A lysine juts from a β-strand of the target, offering a binder two kinds of surface: a charged tip and a long hydrocarbon stem. Nearby lie two histidines, a leucine and a loop rich in small residues. The target is an HPF/RaiA family ribosome-associated protein from Gammaproteobacteria, and the binder is a nanobody. Every structure and outcome here is computed, and none comes from a binding measurement.

Target sequence: MHIEINAADGVERSAALDDHIRERLERVERHHGNRLTQIIVHLKDTNARKGGVDKLCGMEARPTGLDPISVHAVDTDIYLAVRDASEKLDRAIEHRLGRQAAGQ

Starting nanobody: QVQLVESGGGLVRTGGSLRLSCAASGSGAGILLVKWYRQAPGLQREWIATIAFNGKKEYASSVEGRFTGSRENEETVYLYLNNLEPEDTAVYYCEVTVARGMATYWGQGTQVTVSS

Modelled complex:
């Protein structure tokens, strides 16, 4: 399973952030990695002038031969946005692929 | 491809109201974030509102209390412009971040003209 990380303007990409993303996706890979070709991670800093939404994290899983599964999270802390998106992704994949049952 | 359509502009008297809409259509067009901007003639584009999918909303001080954003559904966001003043005359733009690939799109703009 390949992980692609795309950071938009306003998000500083670092080794620490990359490591955090890969660590948070370990559960997804362990649970579903044999049915996925790729996970694409998108990070964006929203330029909110009076507070509020600061960081968006989107994650797209690409199951072999099926439409992509997308989830999103927002937080003032990019590390928390990544954590929340990864947890949503794990549940969304289980919901989509678990209902299809293994051996279909 | 996502297509973005802005509408709802027009001519209104001072004290009047308008509802702008920003609608994204096409495969994967779910709206995550809308930023509203406006540009008066000869001035720089000004941020005025942000509406996020989680319900958080922010407004520039120049419009706070008069403008209200709301998310109608995954594809449509409204901006309610109340108690309009001549200085609100501008082209209004929405910048939309959609779910597919977190791609960002700009509308072509809609004219709002407030007469005294």
């Amino acid at each position: 399973m390949h992980i692609e990380i795309n950071a938009a303007d306003g998000v500083e990409r670092s080794a620490a952030l990359d490591d955090h993303i890969r660590e948070r996706l370990e559960r997804v890979e362990r649970h579903h990695g044999n049915r996925l070709t790729q996970i694409i991670v998108h990070l964006k800093d929203t330029n909110a002038r009076k507070g509020g939404v600061d960081k968006l994290c989107g994650m797209e899983a690409r199951p072999t031969g099926l439409d992509p599964i997308s989830v999103h999270a927002v937080d003032t802390d990019i590390y928390l946005a990544v954590r929340d998106a990864s947890e949503k992704l794990d549940r969304a994949i289980e919901h989509r692929l678990g209902r299809q049952a293994a051996g279909q | 491809q996502v297509q973005l359509v802005e509408s709802g502009g027009g001519l209104v008297r001072t004290g009047g109201s308008l509802r702008l809409s920003c609608a994204a259509s096409g495969s994967g067009a779910g709206i995550l974030l809308v930023k509203w901007y406006r540009q008066a003639p000869g001035l720089q584009r000004e941020w005025i509102a942000t509406i996020a999918f989680n319900g958080k909303k922010e407004y520039a001080s120049s419009v706070e209390g008069r403008f209200t954003g709301s998310r109608e559904n995954e594809e449509t966001v409204y901006l309610y412009l109340n108690n309009l003043e001549p200085e609100d005359t501008a082209v209004y733009y929405c910048e939309v971040t959609v779910a597919r690939g977190m791609a960002t799109y700009w509308g072509q703009g809609t004219q709002v003209t407030v007469s005294s």

Numbering runs sequentially along each chain and follows no antibody scheme. At the start, the nanobody's CDR3 lies across the target's strand residues H42, K44 (the lysine above), L56 and H72. CDR1 meets target T46, L56 and H72, while CDR2 reaches the target's strand from H72 to V74 and its loop from G51 to V53. Each design makes one or more replacements in the working design, meaning the best one so far, and is compared with it.

We begin with T97V in CDR3, where the threonine forms a hydrogen bond with target K44. The replacement is predicted to be very helpful and enters the working design. Valine rests against K44 without that bond. Elsewhere, binder K35 gains a hydrogen bond to target T46 and contact with A48, binder M102 reaches target L43, and binder E58 loses its bond to the backbone of target G52. Valine is shaped like threonine with a methyl in place of the hydroxyl, so the lysine's stem probably favors a nonpolar neighbor here.

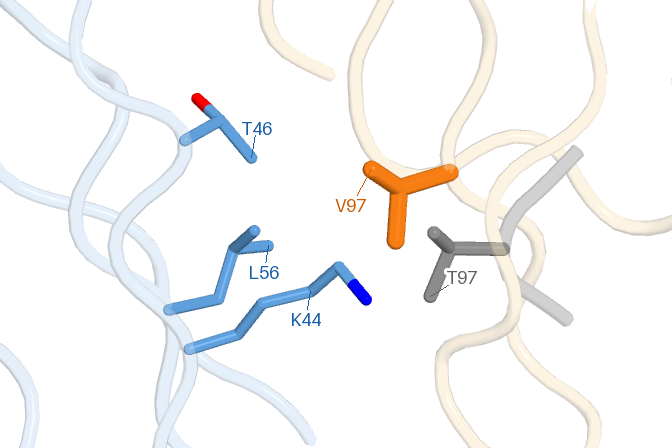
T97V beside target K44, T46 and L56, with the old side chain gray, the new one orange and the target's residues blue. Here and below, any dashes link polar atoms that lie close in one sampled model; the discussion ignores those that don't recur across predictions.

L33T changes a CDR1 leucine that now touches target T46 and D54. This design ranks far lower, and the prediction cannot place the nanobody reliably. There are no new contacts to read, but threonine is shorter and more polar, and may leave this patch poorly covered.

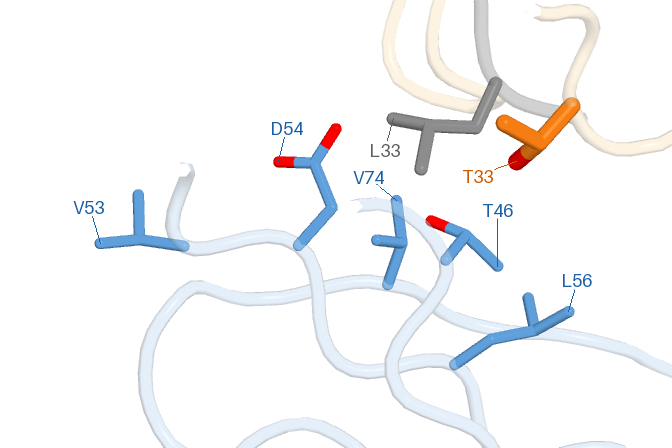
L33T with target T46, D54 and L56.

Next is M102L in CDR3. The methionine lies against target H42, L43, K44, L56 and H72, and its backbone hydrogen-bonds to K44. The replacement is predicted to be harmless but brings no gain, so the working design keeps methionine. Leucine trades target H72 for C57 and preserves the rest. The two nonpolar side chains are similar in size and seem to fill the space about equally well.

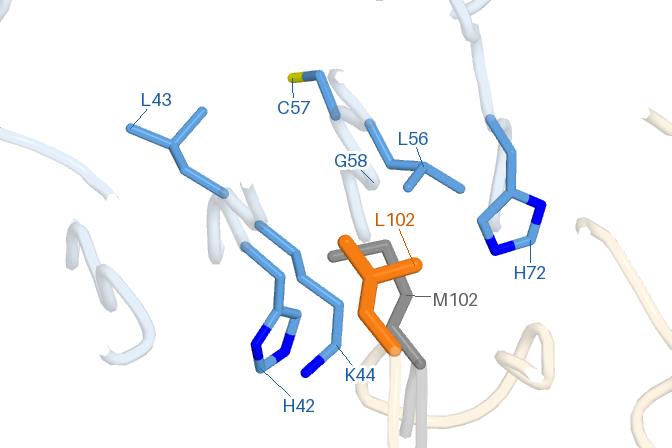
M102L among target H42, K44, L56, C57 and H72.

L33T+F53H alters both the leucine on target T46 and D54 and a CDR2 phenylalanine lying along target H72, A73 and V74. The pair is predicted to be very harmful, and no dependable complex emerges. Since L33T does as much damage alone, we learn nothing separate about histidine at 53.

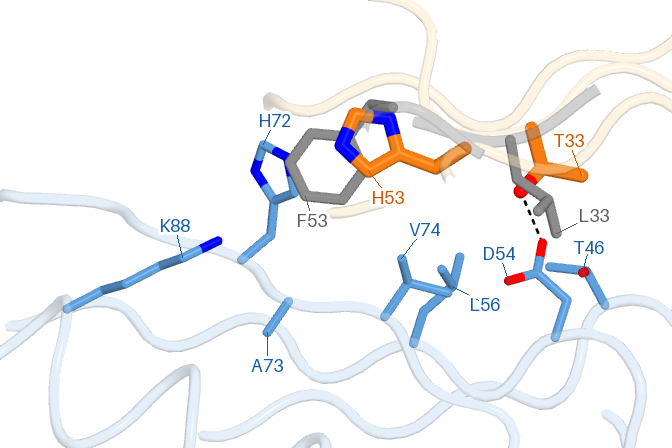
L33T+F53H with target T46, D54, H72, A73 and V74.

L32I+L33F changes adjacent CDR1 leucines, the first touching target L56 and H72, the second T46 and D54. The design ranks much lower, with the nanobody's position left uncertain. Both new residues are hydrophobic, which suggests that shape matters too. Isoleucine branches closer to the backbone and phenylalanine is bulkier, and either could be the obstacle.

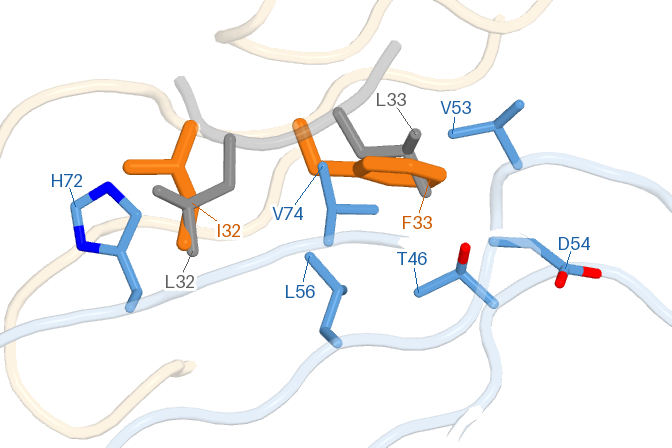
L32I+L33F near target T46, D54, L56 and H72.

Now take G101R+M102L in CDR3. The glycine has no steady contact with the target, while the methionine spans target H42, L43, K44, L56 and H72. The pair ranks higher, and both replacements are carried forward. R101 lies against target H42, and L102 retains the methionine's contacts except H72. Binder K35 loses a bond to the backbone of target T46. Because M102L alone is neutral, the gain likely comes from arginine, whose long side chain can cover a histidine that glycine cannot reach.

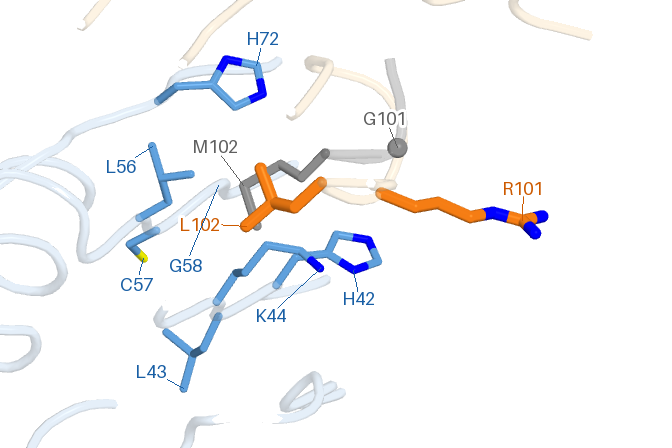
G101R+M102L beside target H42, L43, K44 and L56.

L32V+F53L shrinks the leucine on target L56 and H72 and the phenylalanine on target H72, A73 and V74. Together they are predicted to be strongly harmful. V32 keeps both partners, but L53 holds only V74. Smaller shifts follow, with binder K35 leaving target D54 for a bond to the T46 backbone and binder L102 reaching target C57. Losing the ring's coverage is a plausible cause, though valine may share the blame.

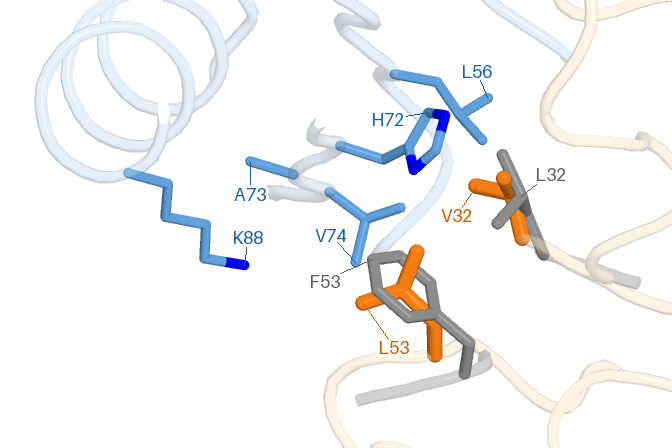
L32V+F53L with target L56, H72, A73 and V74.

In A99V+R101K, both positions belong to CDR3. The alanine's backbone hydrogen-bonds to target H72, and the arginine touches target H42. This design ranks lower. V99 keeps the bond and adds contact with H72, and K101 still meets H42, so the contacts do not explain the decline, and neither replacement can be singled out.

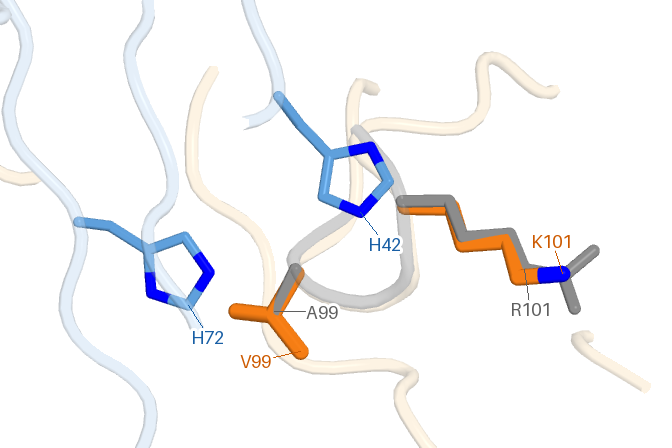
A99V+R101K next to target H42 and H72.

L102F puts a ring in place of the leucine that sits against target H42, L43, K44 and L56. It is predicted to be harmful. Phenylalanine keeps those partners and adds C57 and H72, and salt bridges form from binder K56 to target D75 and from binder E58 to target R49. However, binder L33 loses target L56, A99 its bond to target H72, and R101 its contact with target H42. The ring probably displaces its neighbors, so touching more of the target need not mean fitting it better.

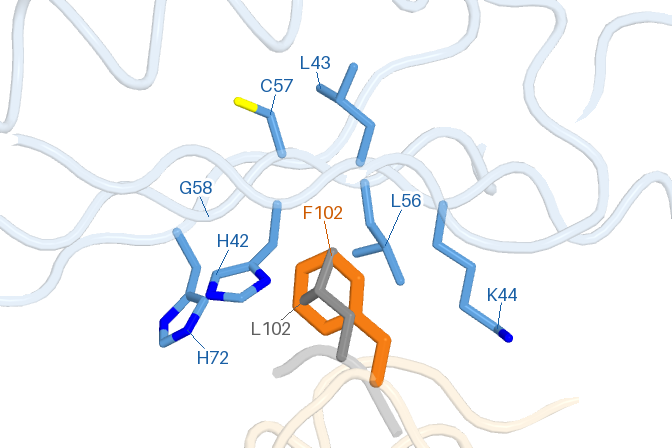
L102F among target H42, K44, L56, C57 and H72.

A99S adds a hydroxyl to the alanine whose backbone bonds to target H72. The ranking is essentially unchanged, and alanine stays. Serine makes the same bond, as valine does, which is reasonable for an interaction that belongs to the main chain.

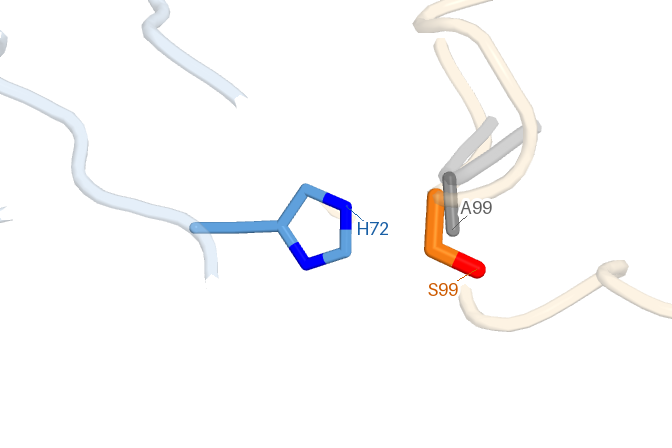
A99S beside target H72.

K56V replaces a CDR2 lysine in contact with target V53. The change is predicted to be harmless, without any advantage, and is not adopted. Valine also touches V53, suggesting that some hydrocarbon is enough here and the positive charge matters little.

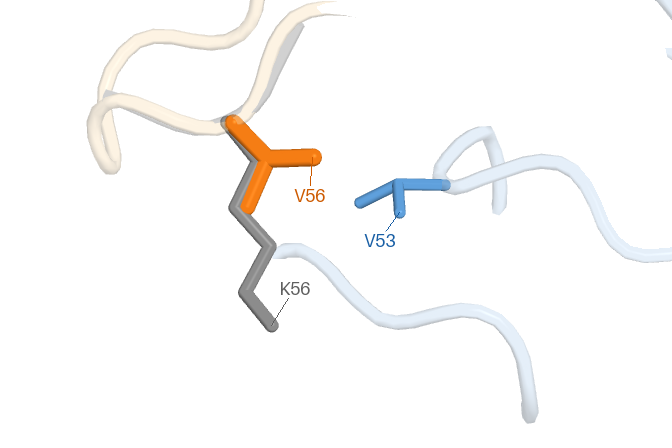
K56V beside target V53.

With L102T we return to the leucine on target H42, L43, K44 and L56. The design falls far in the ranking and has no trustworthy binding arrangement. Threonine is probably too short and too polar to cover what leucine and methionine cover.

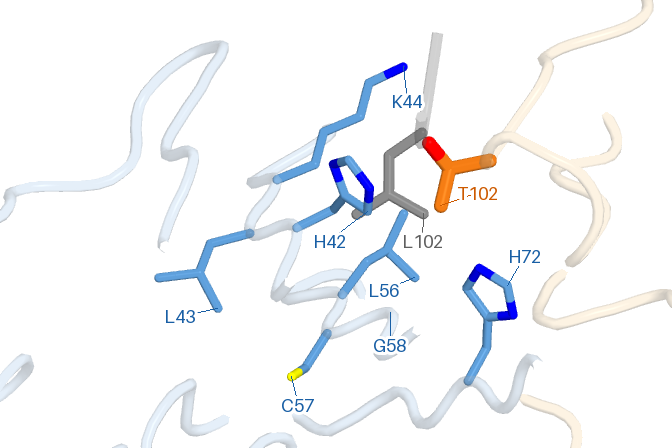
L102T with target H42, L43, K44 and L56.

L102A trims the same leucine, with the same target partners, to a methyl group. This is predicted to be very harmful, and the nanobody again finds no clear placement. Alanine is nonpolar, so polarity alone cannot explain the losses at 102. The position appears to need a middle size, with too little volume costing more than the excess of phenylalanine.

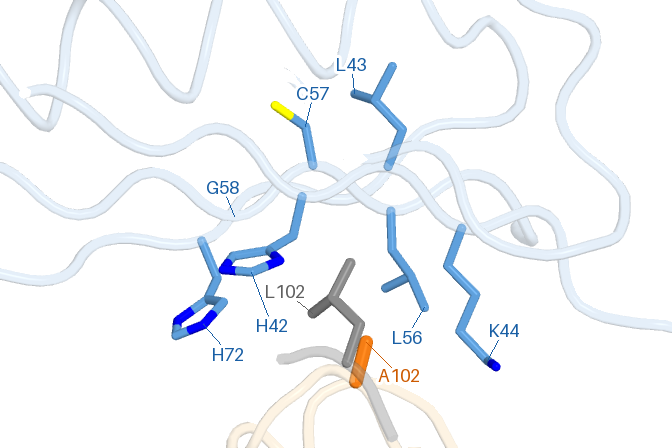
L102A with target H42, L43, K44 and L56.

V97I+L102A enlarges the valine that touches target K44 and L56 while shortening the leucine on target H42, L43, K44 and L56. The pair ranks far lower, and its modelled complex is unreliable. Isoleucine evidently does not make up for the missing leucine, but its own effect is hidden by that of L102A.

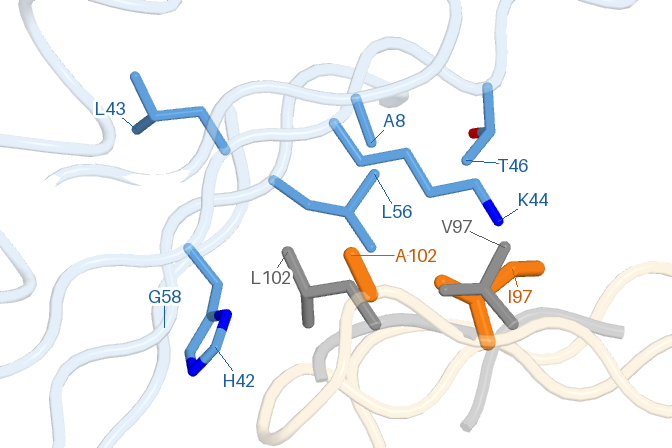
V97I+L102A near target H42, K44, T46 and L56.

N54S shortens a CDR2 asparagine that rests on target V74. The result ranks lower. Serine only grazes V74, and binder K35 gives up contact with target D54 while gaining a bond to the T46 backbone. The smaller side chain likely falls short of the valine.

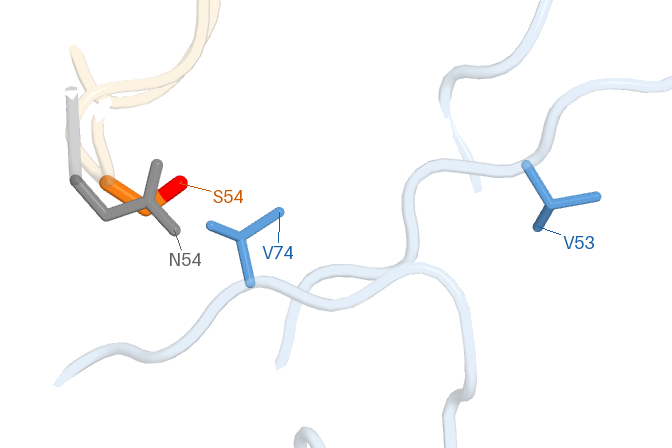
N54S near target V53 and V74.

N54Y swaps that asparagine on target V74 for a large aromatic residue. The prediction is that this is very harmful. Tyrosine keeps V74 and both touches and hydrogen-bonds to target D54. Yet binder L33 loses target D54 and L56, binder K35 loses D54 while bonding to the T46 backbone, and binder R101 comes near the like-charged target R62. Tyrosine seems to intrude on CDR1's space and shift the binder. Taken with serine, this suggests that asparagine is about the size that fits.

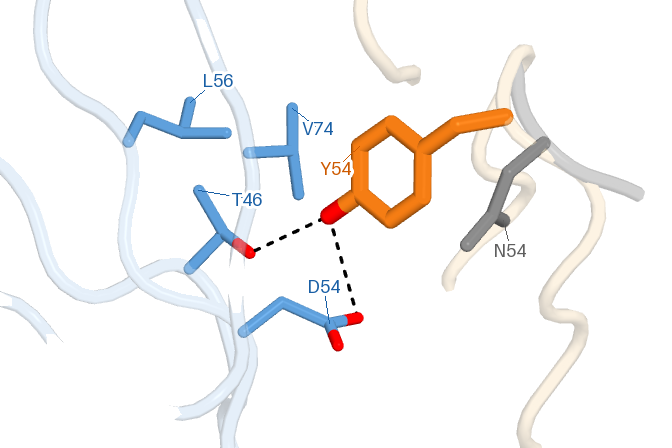
N54Y with target T46, D54, L56 and V74, the old binder laid onto the new pose.

F53I removes the aromatic ring that lies along target H72, A73 and V74. The design ranks lower than the working design. Like leucine earlier, isoleucine reaches only V74. Framework W47 of the binder also loses target R49, although binder K35 gains a bond to the backbone of target T46. This single replacement supports the idea that a broad, flat ring covers the strand better than a branched chain.

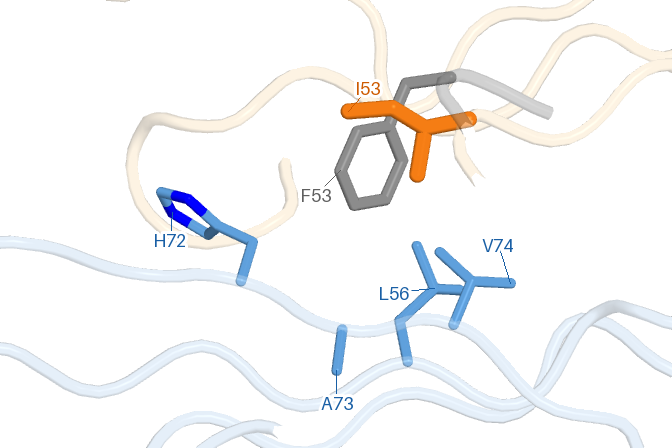
F53I with target H72, A73 and V74.

K35L changes a CDR1 lysine that hydrogen-bonds to target T46, touches T46, A48 and D54, and forms a salt bridge with D54. It is predicted to be helpful and joins the working design. Leucine touches only T46. Binder Y37, in the framework, now meets target A48, and binder E58 forms a salt bridge with target R49, while L102 loses its backbone bond to target K44. The lysine's polar bonds may not repay the cost of partly burying its charge, or leucine may let the target's loop settle more closely.

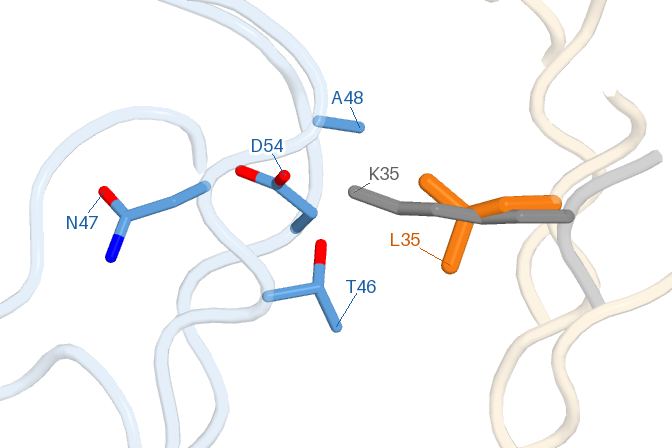
K35L beside target T46, A48 and D54.

The best design overall carries K35L+T97V+G101R+M102L. It ranks far above the starting nanobody, and its interface is predicted with confidence.

Final nanobody: QVQLVESGGGLVRTGGSLRLSCAASGSGAGILLVLWYRQAPGLQREWIATIAFNGKKEYASSVEGRFTGSRENEETVYLYLNNLEPEDTAVYYCEVVVARRLATYWGQGTQVTVSS

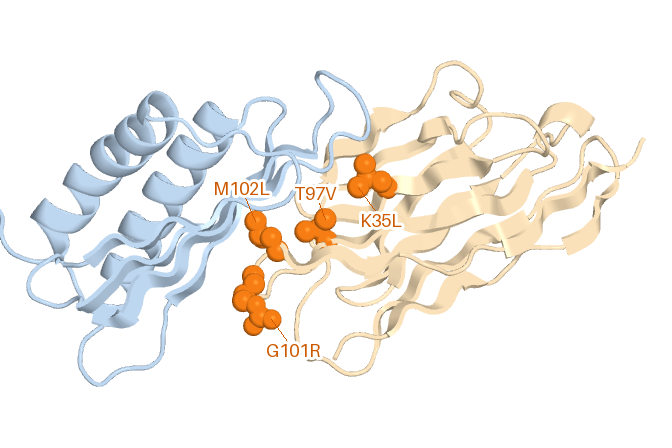
The whole final complex, with the target pale blue, the binder pale orange and the side chains that differ from the start as orange spheres.

For this target, the predictions favor a closely fitted, largely nonpolar surface over its strands. In CDR3, that means valine at 97 against target K44 and L56, leucine or methionine at 102 across target H42, L43, K44 and L56, and probably arginine at 101 on target H42. In CDR1, they favor leucine at 33 over target D54 and L56, and leucine at 35 on target T46. Leucine at 32 is the safe choice, though it is never varied alone. In CDR2, they favor phenylalanine at 53 along target H72 to V74 and asparagine at 54 on target V74. There is some freedom at binder positions 56 and 99, which accept valine and serine respectively.

The predictions argue against small residues at 102, threonine at 33, isoleucine or leucine in place of the ring at 53, serine at 54, and bulky rings at 54 or 102. They also caution against valuing a polar bond for its own sake: at both 35 and 97, a nonpolar side chain gives one up and the design ranks higher.